The target is a Bacillota protein containing a transcriptional coactivator p15 (PC4) C-terminal domain, with the sequence: MKNIDIKITEELAVLSVSGSGYTKEINLVSWNGAEPKYDIRSWSPGREKCGKGITLTQAEVKNLFLALQKVLSE

The starting binder is a nanobody, numbered sequentially rather than by an antibody scheme: QVQLVESGGGVVQPGRSLRLSCAASGFTLIFVTLGWYRQAPGKQRELVAYIIVNIGYTRYADSVKGRFTISRDNSKNTMYLQMNSLKPEDTAVYYCARIRRIYGTYDYWGQGTQVTVSS

Here is the predicted structure of the unmutated complex.
């Protein structure tokens, strides 16, 4: 694929902002017109560049939620 | 229905302070970015300050740094802009907004509150 088309279809949350202005975000993101998936990644200021991250299916997000619930509640 | 209602504007002398309020309804203030914009006569609307609510991160326009402070009270679903050391150049209609950066998505805006700084 010559060009990667990345569209944030729904903004969910900003998790942090670094000293350089990069954000870590969770969003619904469509890659090259595909059905949106959950996406956790860094973004440059103004979202000019996407940084490193991970795409998650709904099932994976549900399992992540359960794991984090346990970890944070002890 | 999402609503944002600004209040606290008025006429003040240079060097004085005002606190603007933005009451939000139709959504909670947890995972949103809220901002204050202003529009002076004959000028384009400009971003004054914003806050990423869940993490408390704030940014300010250079023209207001050190003078203005954005804050929120989640229990009242309200955002504030404390404006100190006001200058005539701060004269504008001030709007609060929920900022969305999705392509083609509108920011939600209030009706605005007038701030006039003059002797």
């Amino acid at each position: 694929m010559k060009n990667i088309d990345i569209k944030i279809t729904e903004e969910l949350a900003v998790l942090s902002v670094s000293g350089s202005g990069y954000t870590k975000e969770i969003n619904l993101v469509s890659w090259n017109g595909a059905e949106p998936k959950y996406d956790i990644r860094s973004w440059s200021p103004g979202r000019e560049k996407c940084g490193k991250g991970i795409t998650l299916t709904q099932a994976e997000v549900k399992n992540l939620f359960l794991a984090l619930q346990k970890v944070l509640s002890e | 229905q999402v609503q944002l209602v600004e209040s606290g504007g008025g006429v003040v002398q240079p060097g004085r302070s005002l606190r603007l309020s933005c009451a939000a309804s139709g959504f909670t203030l947890i995972f949103v970015t809220l901002g204050w914009y202003r529009q002076a006569p004959g000028k384009q609307r400009e971003l004054v300050a914003y806050i990423i609510v869940n993490i408390g991160y704030t940014r300010y326009a250079d023209s207001v740094k050190g003078r203005f402070t954005i804050s929120r009270d989640n229990s009242k679903n309200t955002m504030y802009l404390q404006m100190n050391s006001l200058k005539p150049e701060d004269t504008a209609v001030y709007y609060c907004a929920r900022i969305r950066r999705i392509y083609g998505t509108y920011d939600y805006w209030g009706q605005g509150t007038q701030v006039t700084v003059s002797s």

The site centres on the target strand from Glu11 to Val17. Binder Phe31 in CDR1 rests on target Ala13. In CDR2, Ile52, Ile55 and Tyr57 cover target Val14 to Val17, and Asn54 hydrogen-bonds to the Val14 backbone. In CDR3, Arg101 and Ile102 make backbone hydrogen bonds to target Glu11. Below, residues belong to the binder unless assigned to the target. All structures and binding outcomes are computed predictions, not measurements.

From what the model says, the first mutant, R101F/I102N/Y103T, likely enhances binding. Arg101 forms a salt bridge with target Glu25 but lies near the like charge of target Arg47. In a shifted pose, Phe101 keeps the backbone hydrogen bond and lies across target Glu11, Leu12, Ala13, Val14 and Glu25. Asn102 leaves the isoleucine's site around target Ile8 to hydrogen-bond with target Thr23 and the backbone of Trp43, Ser44 and Gly46. Thr103 meets target Arg47, whereas the tyrosine had no stable partner. Relief of repulsion, broader packing and new hydrogen bonds may all contribute, and this mutant becomes the current lead.

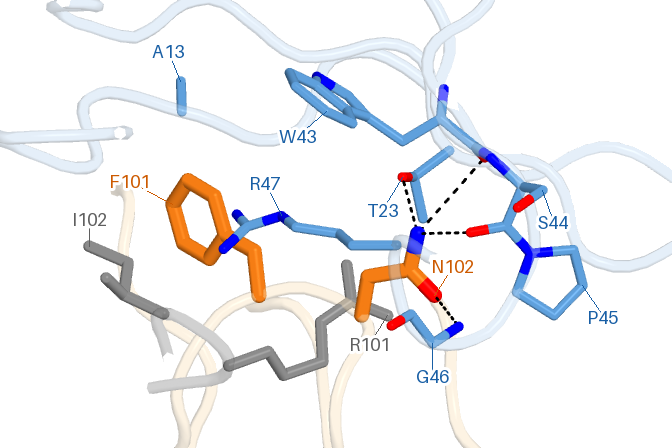
I102N and R101F, with the old binder laid onto the new pose, old side chains in gray, new ones in orange, and target residues including Ala13, Thr23 and Arg47 in blue. The close-ups each come from a single predicted structure, whose polar contacts are dashed; the discussion ignores those that don't recur across predictions.

Given I55L/T103E, the mutant is expected to bind about as well as the current lead. Leu55 extends its contact from target Ser16 to Val14 and Leu15, and Glu103 replaces packing against target Arg47 with a salt bridge. The added contacts bring no evident net benefit, and neither substitution is kept.

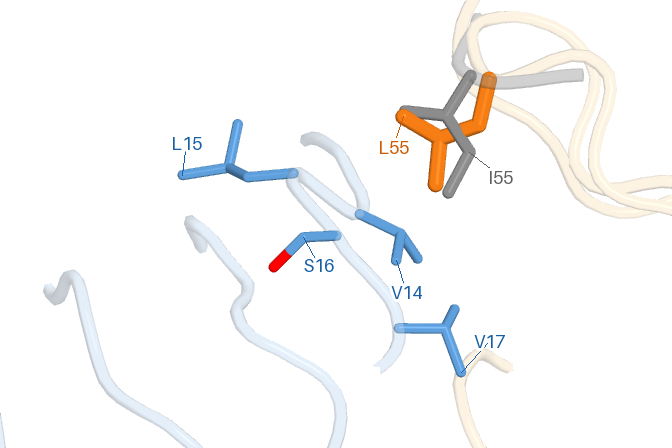
I55L beside target Val14 to Val17.

For F31Y/Y57V/F101L, predicted binding deteriorates sharply. The three original rings touch the target strand at Ala13, Val17 and Glu11 to Val14, respectively. The mutant cannot be placed reliably, so lost aromatic surface at positions 57 and 101 is only a possible cause.

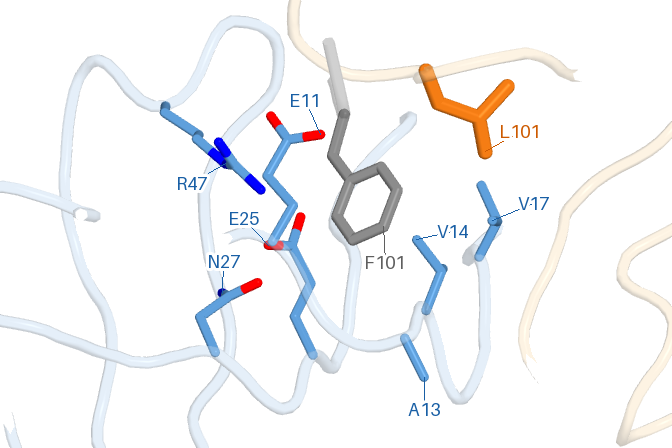
F101L near target Glu11, Ala13, Val14 and Glu25.

Y106P/D107I on the binder moves modelled binding up, and both substitutions are carried forward. Neither CDR3 position holds a stable target contact before or after. Nearby, Asn102 and Thr103 settle against target Gly46, and Asn102 gains a hydrogen bond to the target Arg47 backbone, while losing its contact with target Pro45 and its backbone-to-backbone bond with Gly46. The effect may be indirect, through the shape of CDR3.

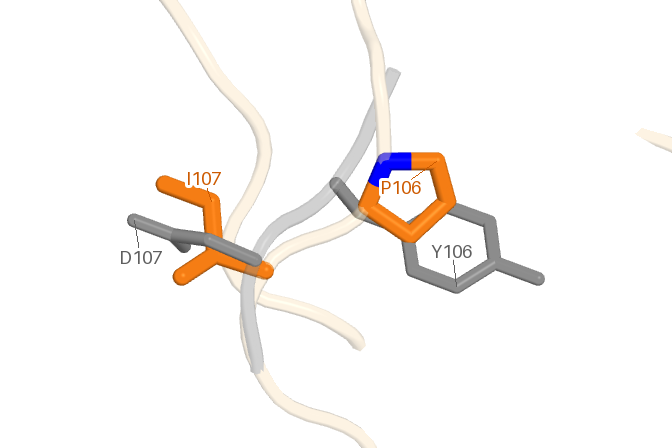
Y106P and D107I, with no target residue near enough to draw.

Assessing F101M/N102D suggests much poorer binding, and no dependable pose emerges. Methionine replaces the flat ring on the strand with a flexible chain. Aspartate resembles asparagine in shape but lacks its side-chain hydrogen bond donor, which the backbone carbonyls of the target loop probably need.

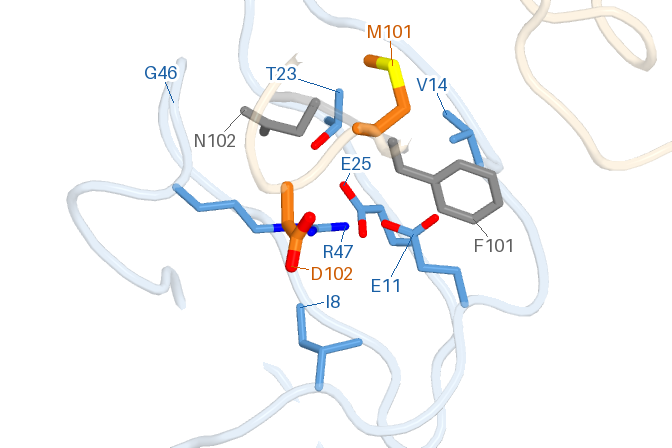
N102D and F101M, laid onto the earlier pose, near target Val14, Thr23 and Gly46.

According to the model, Y57F/R100Q/F101N likely diminishes binding. Phe57 still meets target Val17, but Gln100 only grazes target Glu11, against which Arg101's neighbour Arg100 had rested. Asn101 retains backbone bonding yet loses target Leu12, Ala13 and Glu25. A new hydrogen bond from Asn102 to target Glu25 apparently cannot offset the reduced packing.

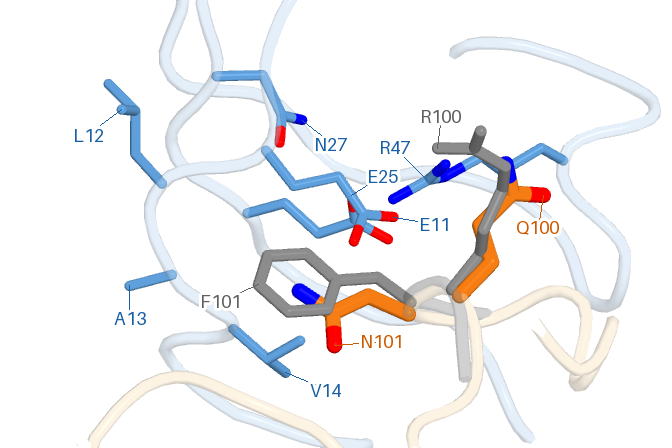
F101N and R100Q beside target Glu11 to Val14 and Arg47.

With N54S/I55L/N102F, the mutant is expected to fall far short of the current lead, and its placement is uncertain. Both replaced asparagines hydrogen-bond to target backbone; serine is shorter, and a phenyl ring cannot make such bonds. Since Leu55 was tolerated earlier, these two losses are the likelier causes.

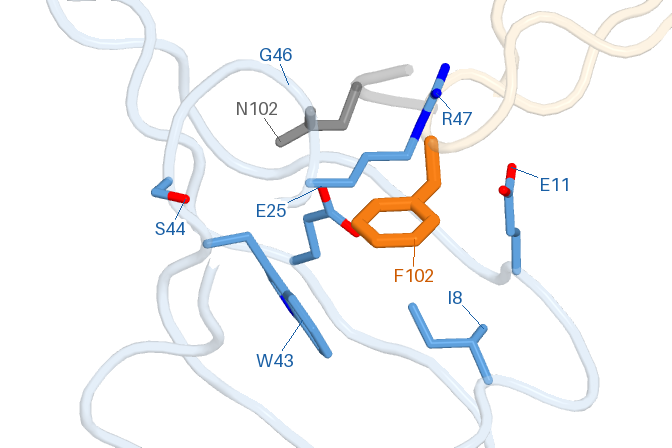
N102F near target Trp43, Ser44, Gly46 and Arg47.

For F101R/N102I/I107D, which restores three starting residues, predicted binding deteriorates greatly. Arg101 again approaches the positive charge of target Arg47 and covers less of the strand. Ile102 returns to target Ile8 and Glu11, and Thr103 loses target Gly46 and Arg47. This supports the inference that engaging the target loop matters.

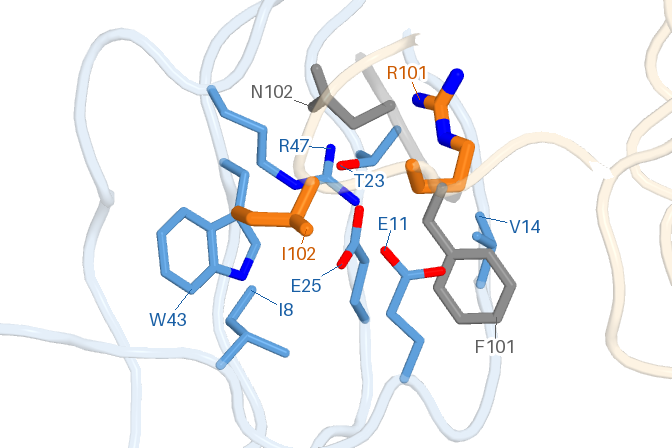
F101R and N102I near target Ile8, Glu11, Val14 and Arg47.

F31R/I52L/R100K on the binder sends computed binding far down, leaving no reliable pose. Phe31 and Ile52 cover target Ala13 and Val14, a nonpolar patch that may suit neither a charge nor altered branching. The change at Arg100, beside target Glu11, could also contribute.

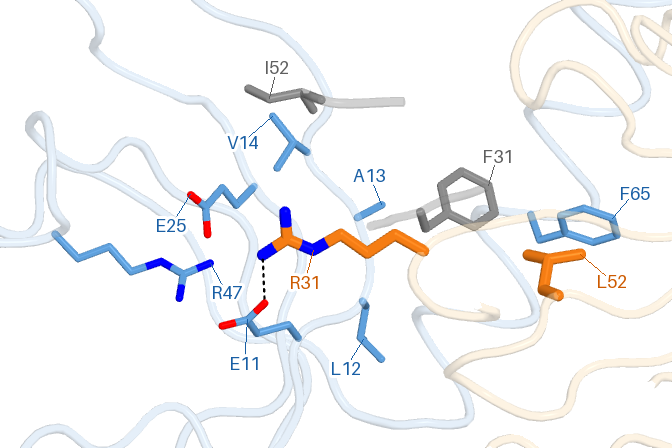
F31R and I52L beside target Ala13 and Val14.

Evaluating L29I/F101P/T105I suggests poorer binding. Positions 29 and 105 remain without lasting target contacts. Pro101, which has no backbone NH, loses the hydrogen bond to target Glu11 and touches only that residue and target Val14. Contacts with the target loop also rearrange, and a new salt bridge from Arg100 to target Glu11 seems insufficient compensation.

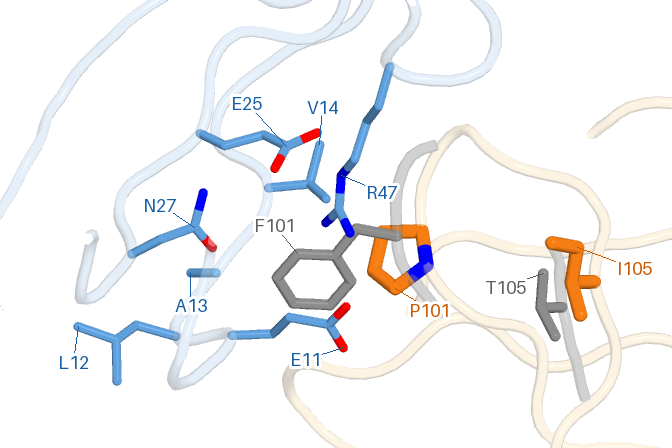
F101P and T105I, with target Glu11 to Val14 and Glu25.

The model indicates that I30S/L34M/F101P likely weakens binding. The two CDR1 positions make no stable contact, while Pro101 shows the same reduced footprint and Arg100 the same salt bridge. Recurrence alongside different substitutions points to proline as the probable cause.

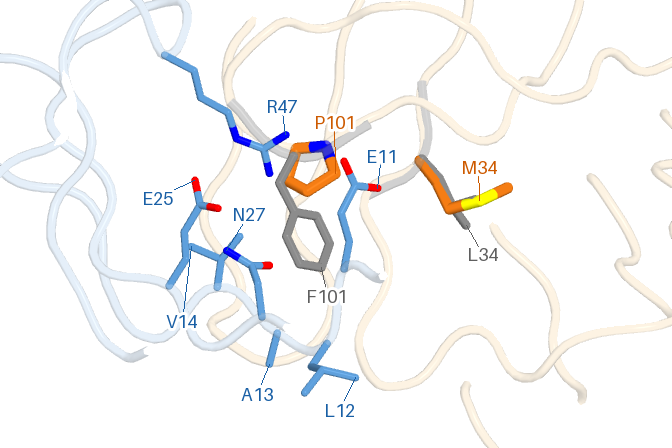
F101P and L34M, with target Glu11 to Val14 and Glu25.

Given I52V/F101R/N102K, binding is expected to fall well below that of the current lead. No trustworthy pose is available to explain this. Plausibly, valine offers less surface to target Val14, while two positive side chains near target Arg47 are poor replacements for the ring and the amide.

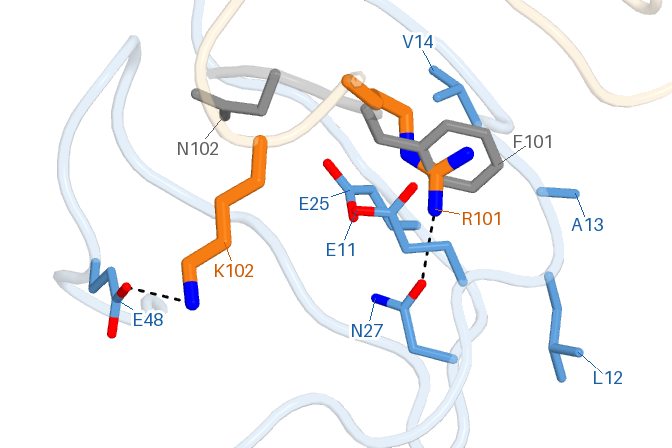
F101R and N102K near target Glu11, Val14, Glu25 and Glu48.

For F31M/N102D, modelled binding deteriorates severely, and the binder has no well-defined position. Phe101 is intact, so that ring alone appears insufficient when Asn102 loses its amide and the ring on target Ala13 is also removed.

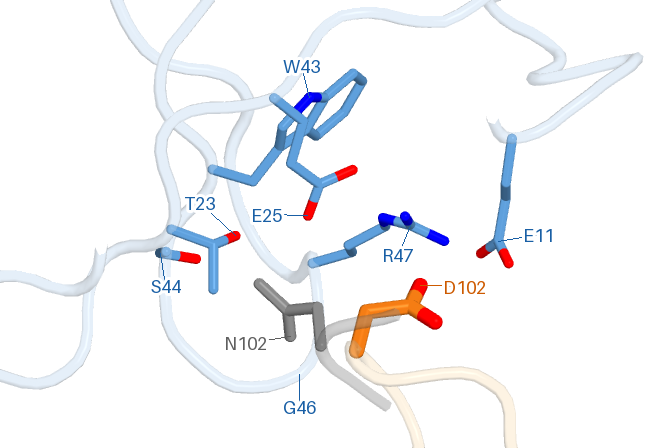
N102D, laid onto the earlier pose, near target Thr23, Ser44, Gly46 and Arg47.

Placing I52L/I55L/F101H on the binder takes predicted binding far down, with no credible pose. Histidine is aromatic but smaller and more polar than phenylalanine, so it may suit target Leu12 to Val14 poorly. However, Ile52 also touches target Val14, and I52L has now accompanied two large losses.

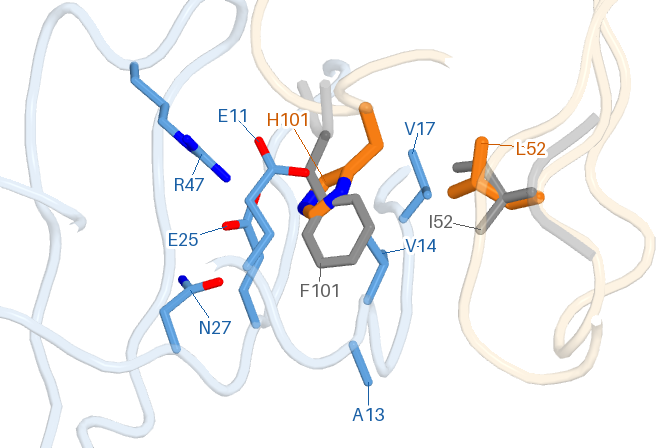
F101H and I52L near target Ala13, Val14 and Glu25.

Modelling Y57W/R100S/N102D suggests much poorer binding, in a shifted pose. Trp57 stays on target Val17, and Ser100 hydrogen-bonds to target Glu11. Asp102 forms a salt bridge with target Arg47 but gives up the bonds to target Thr23, Ser44 and Gly46, and Thr103 leaves the loop. A charge pair seems a poor exchange for that network.

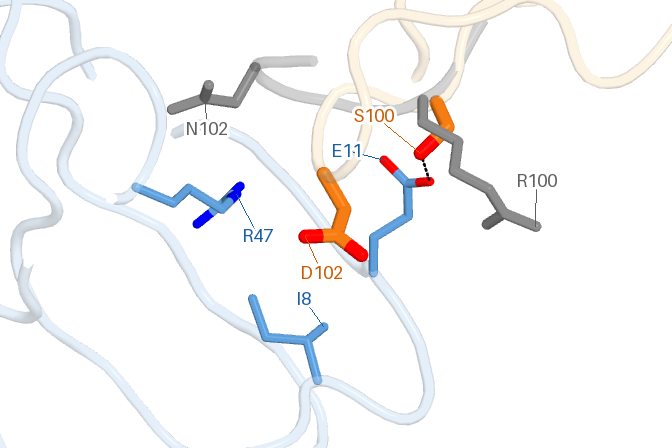
N102D and R100S, with the old binder laid onto the new pose, near target Ile8, Glu11 and Arg47.

By the model's account, F31M/F101I/N102Y likely diminishes binding greatly. Two rings leave the target strand, and a bulky phenol replaces the compact amide at the target loop. Either change could be responsible, but the pose is too uncertain to tell.

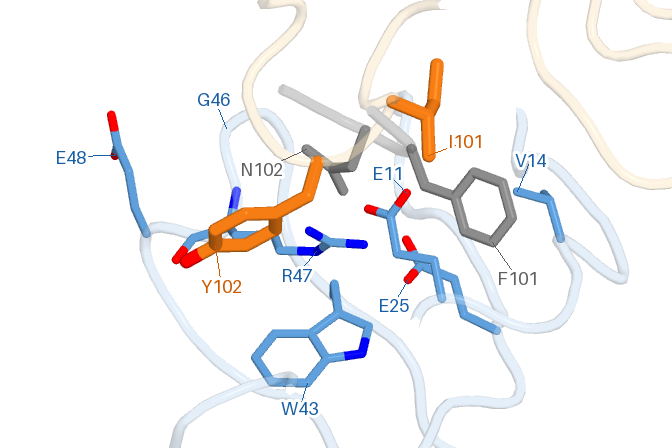
N102Y and F101I, laid onto the earlier pose, near target Val14, Trp43 and Arg47.

Given T33V/I99L/G104L, the mutant is expected to surpass the current lead in binding, and it takes that place. None of these positions, in CDR1 and CDR3, touches the target consistently before or after, and Asn102 loses its packing against target Gly46. The contacts do not explain the gain, although the more hydrophobic residues might stabilise the binder's own loops.

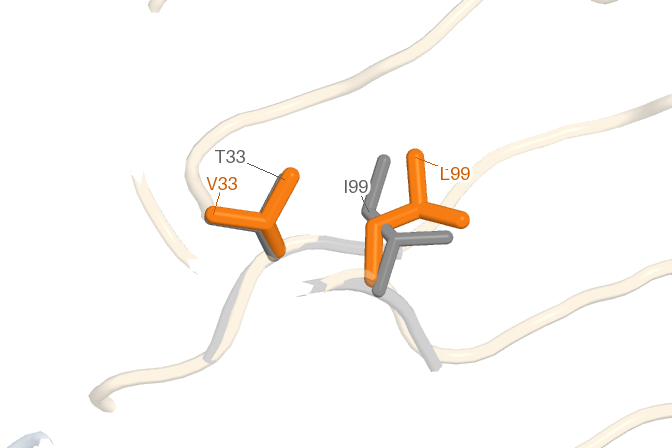
T33V and I99L, with no target residue near enough to draw.

For Y57L/R100H/F101K, predicted binding deteriorates steeply, and no reliable complex forms in the model. Arg100 now only brushes target Glu11, so the likelier causes are the loss of the ring on target Val17 and the exchange of Phe101 for a positive charge near target Arg47.

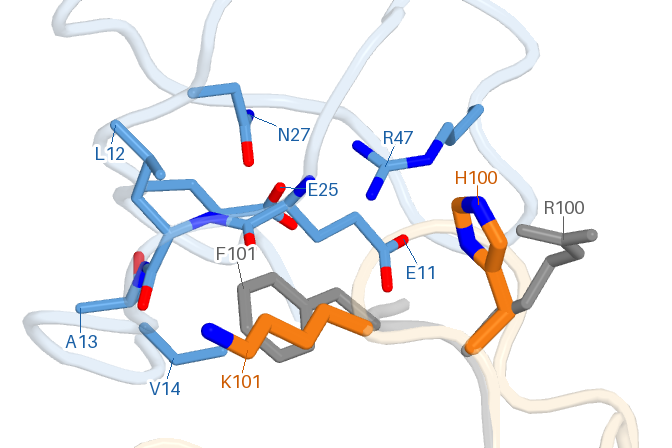
F101K and R100H, laid onto the earlier pose, near target Glu11 to Val14 and Arg47.

The best design carries T33V/I99L/R101F/I102N/Y103T/G104L/Y106P/D107I. It is predicted to bind far better than the starting nanobody, through a confidently modelled interface, and its sequence is: QVQLVESGGGVVQPGRSLRLSCAASGFTLIFVVLGWYRQAPGKQRELVAYIIVNIGYTRYADSVKGRFTISRDNSKNTMYLQMNSLKPEDTAVYYCARLRFNTLTPIYWGQGTQVTVSS

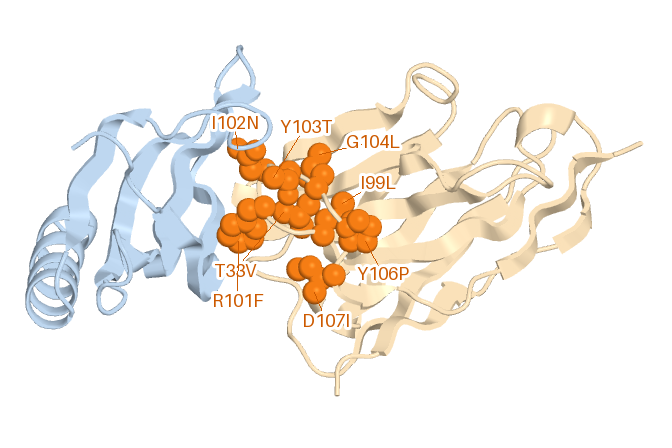
The final complex, with the target pale blue, the binder pale orange and side chains that differ from the start as orange spheres.

Against this target, the predictions favor a binder that holds both the strand and the neighbouring loop. Position 101 does best with phenylalanine, whose ring covers target Glu11 to Val14 and Glu25 while its backbone hydrogen-bonds to target Glu11 and Arg47. Position 102 does best with asparagine, a small neutral amide that reaches target Thr23 and the loop backbone. Along the strand, the favored design retains hydrophobic or aromatic side chains at Phe31, Ile52, Ile55 and Tyr57, with Asn54 bonding to target backbone. Positions 55 and 103 accept some variation, and substitutions outside the contact surface can help.

The predictions disfavor charged, polar or aliphatic replacements and proline at 101, and charged or bulky nonpolar and aromatic side chains at 102. They also give no reason to trade packing or backbone hydrogen bonds for a salt bridge. Because every mutant combines substitutions, these preferences are inferred from recurring patterns rather than isolated effects.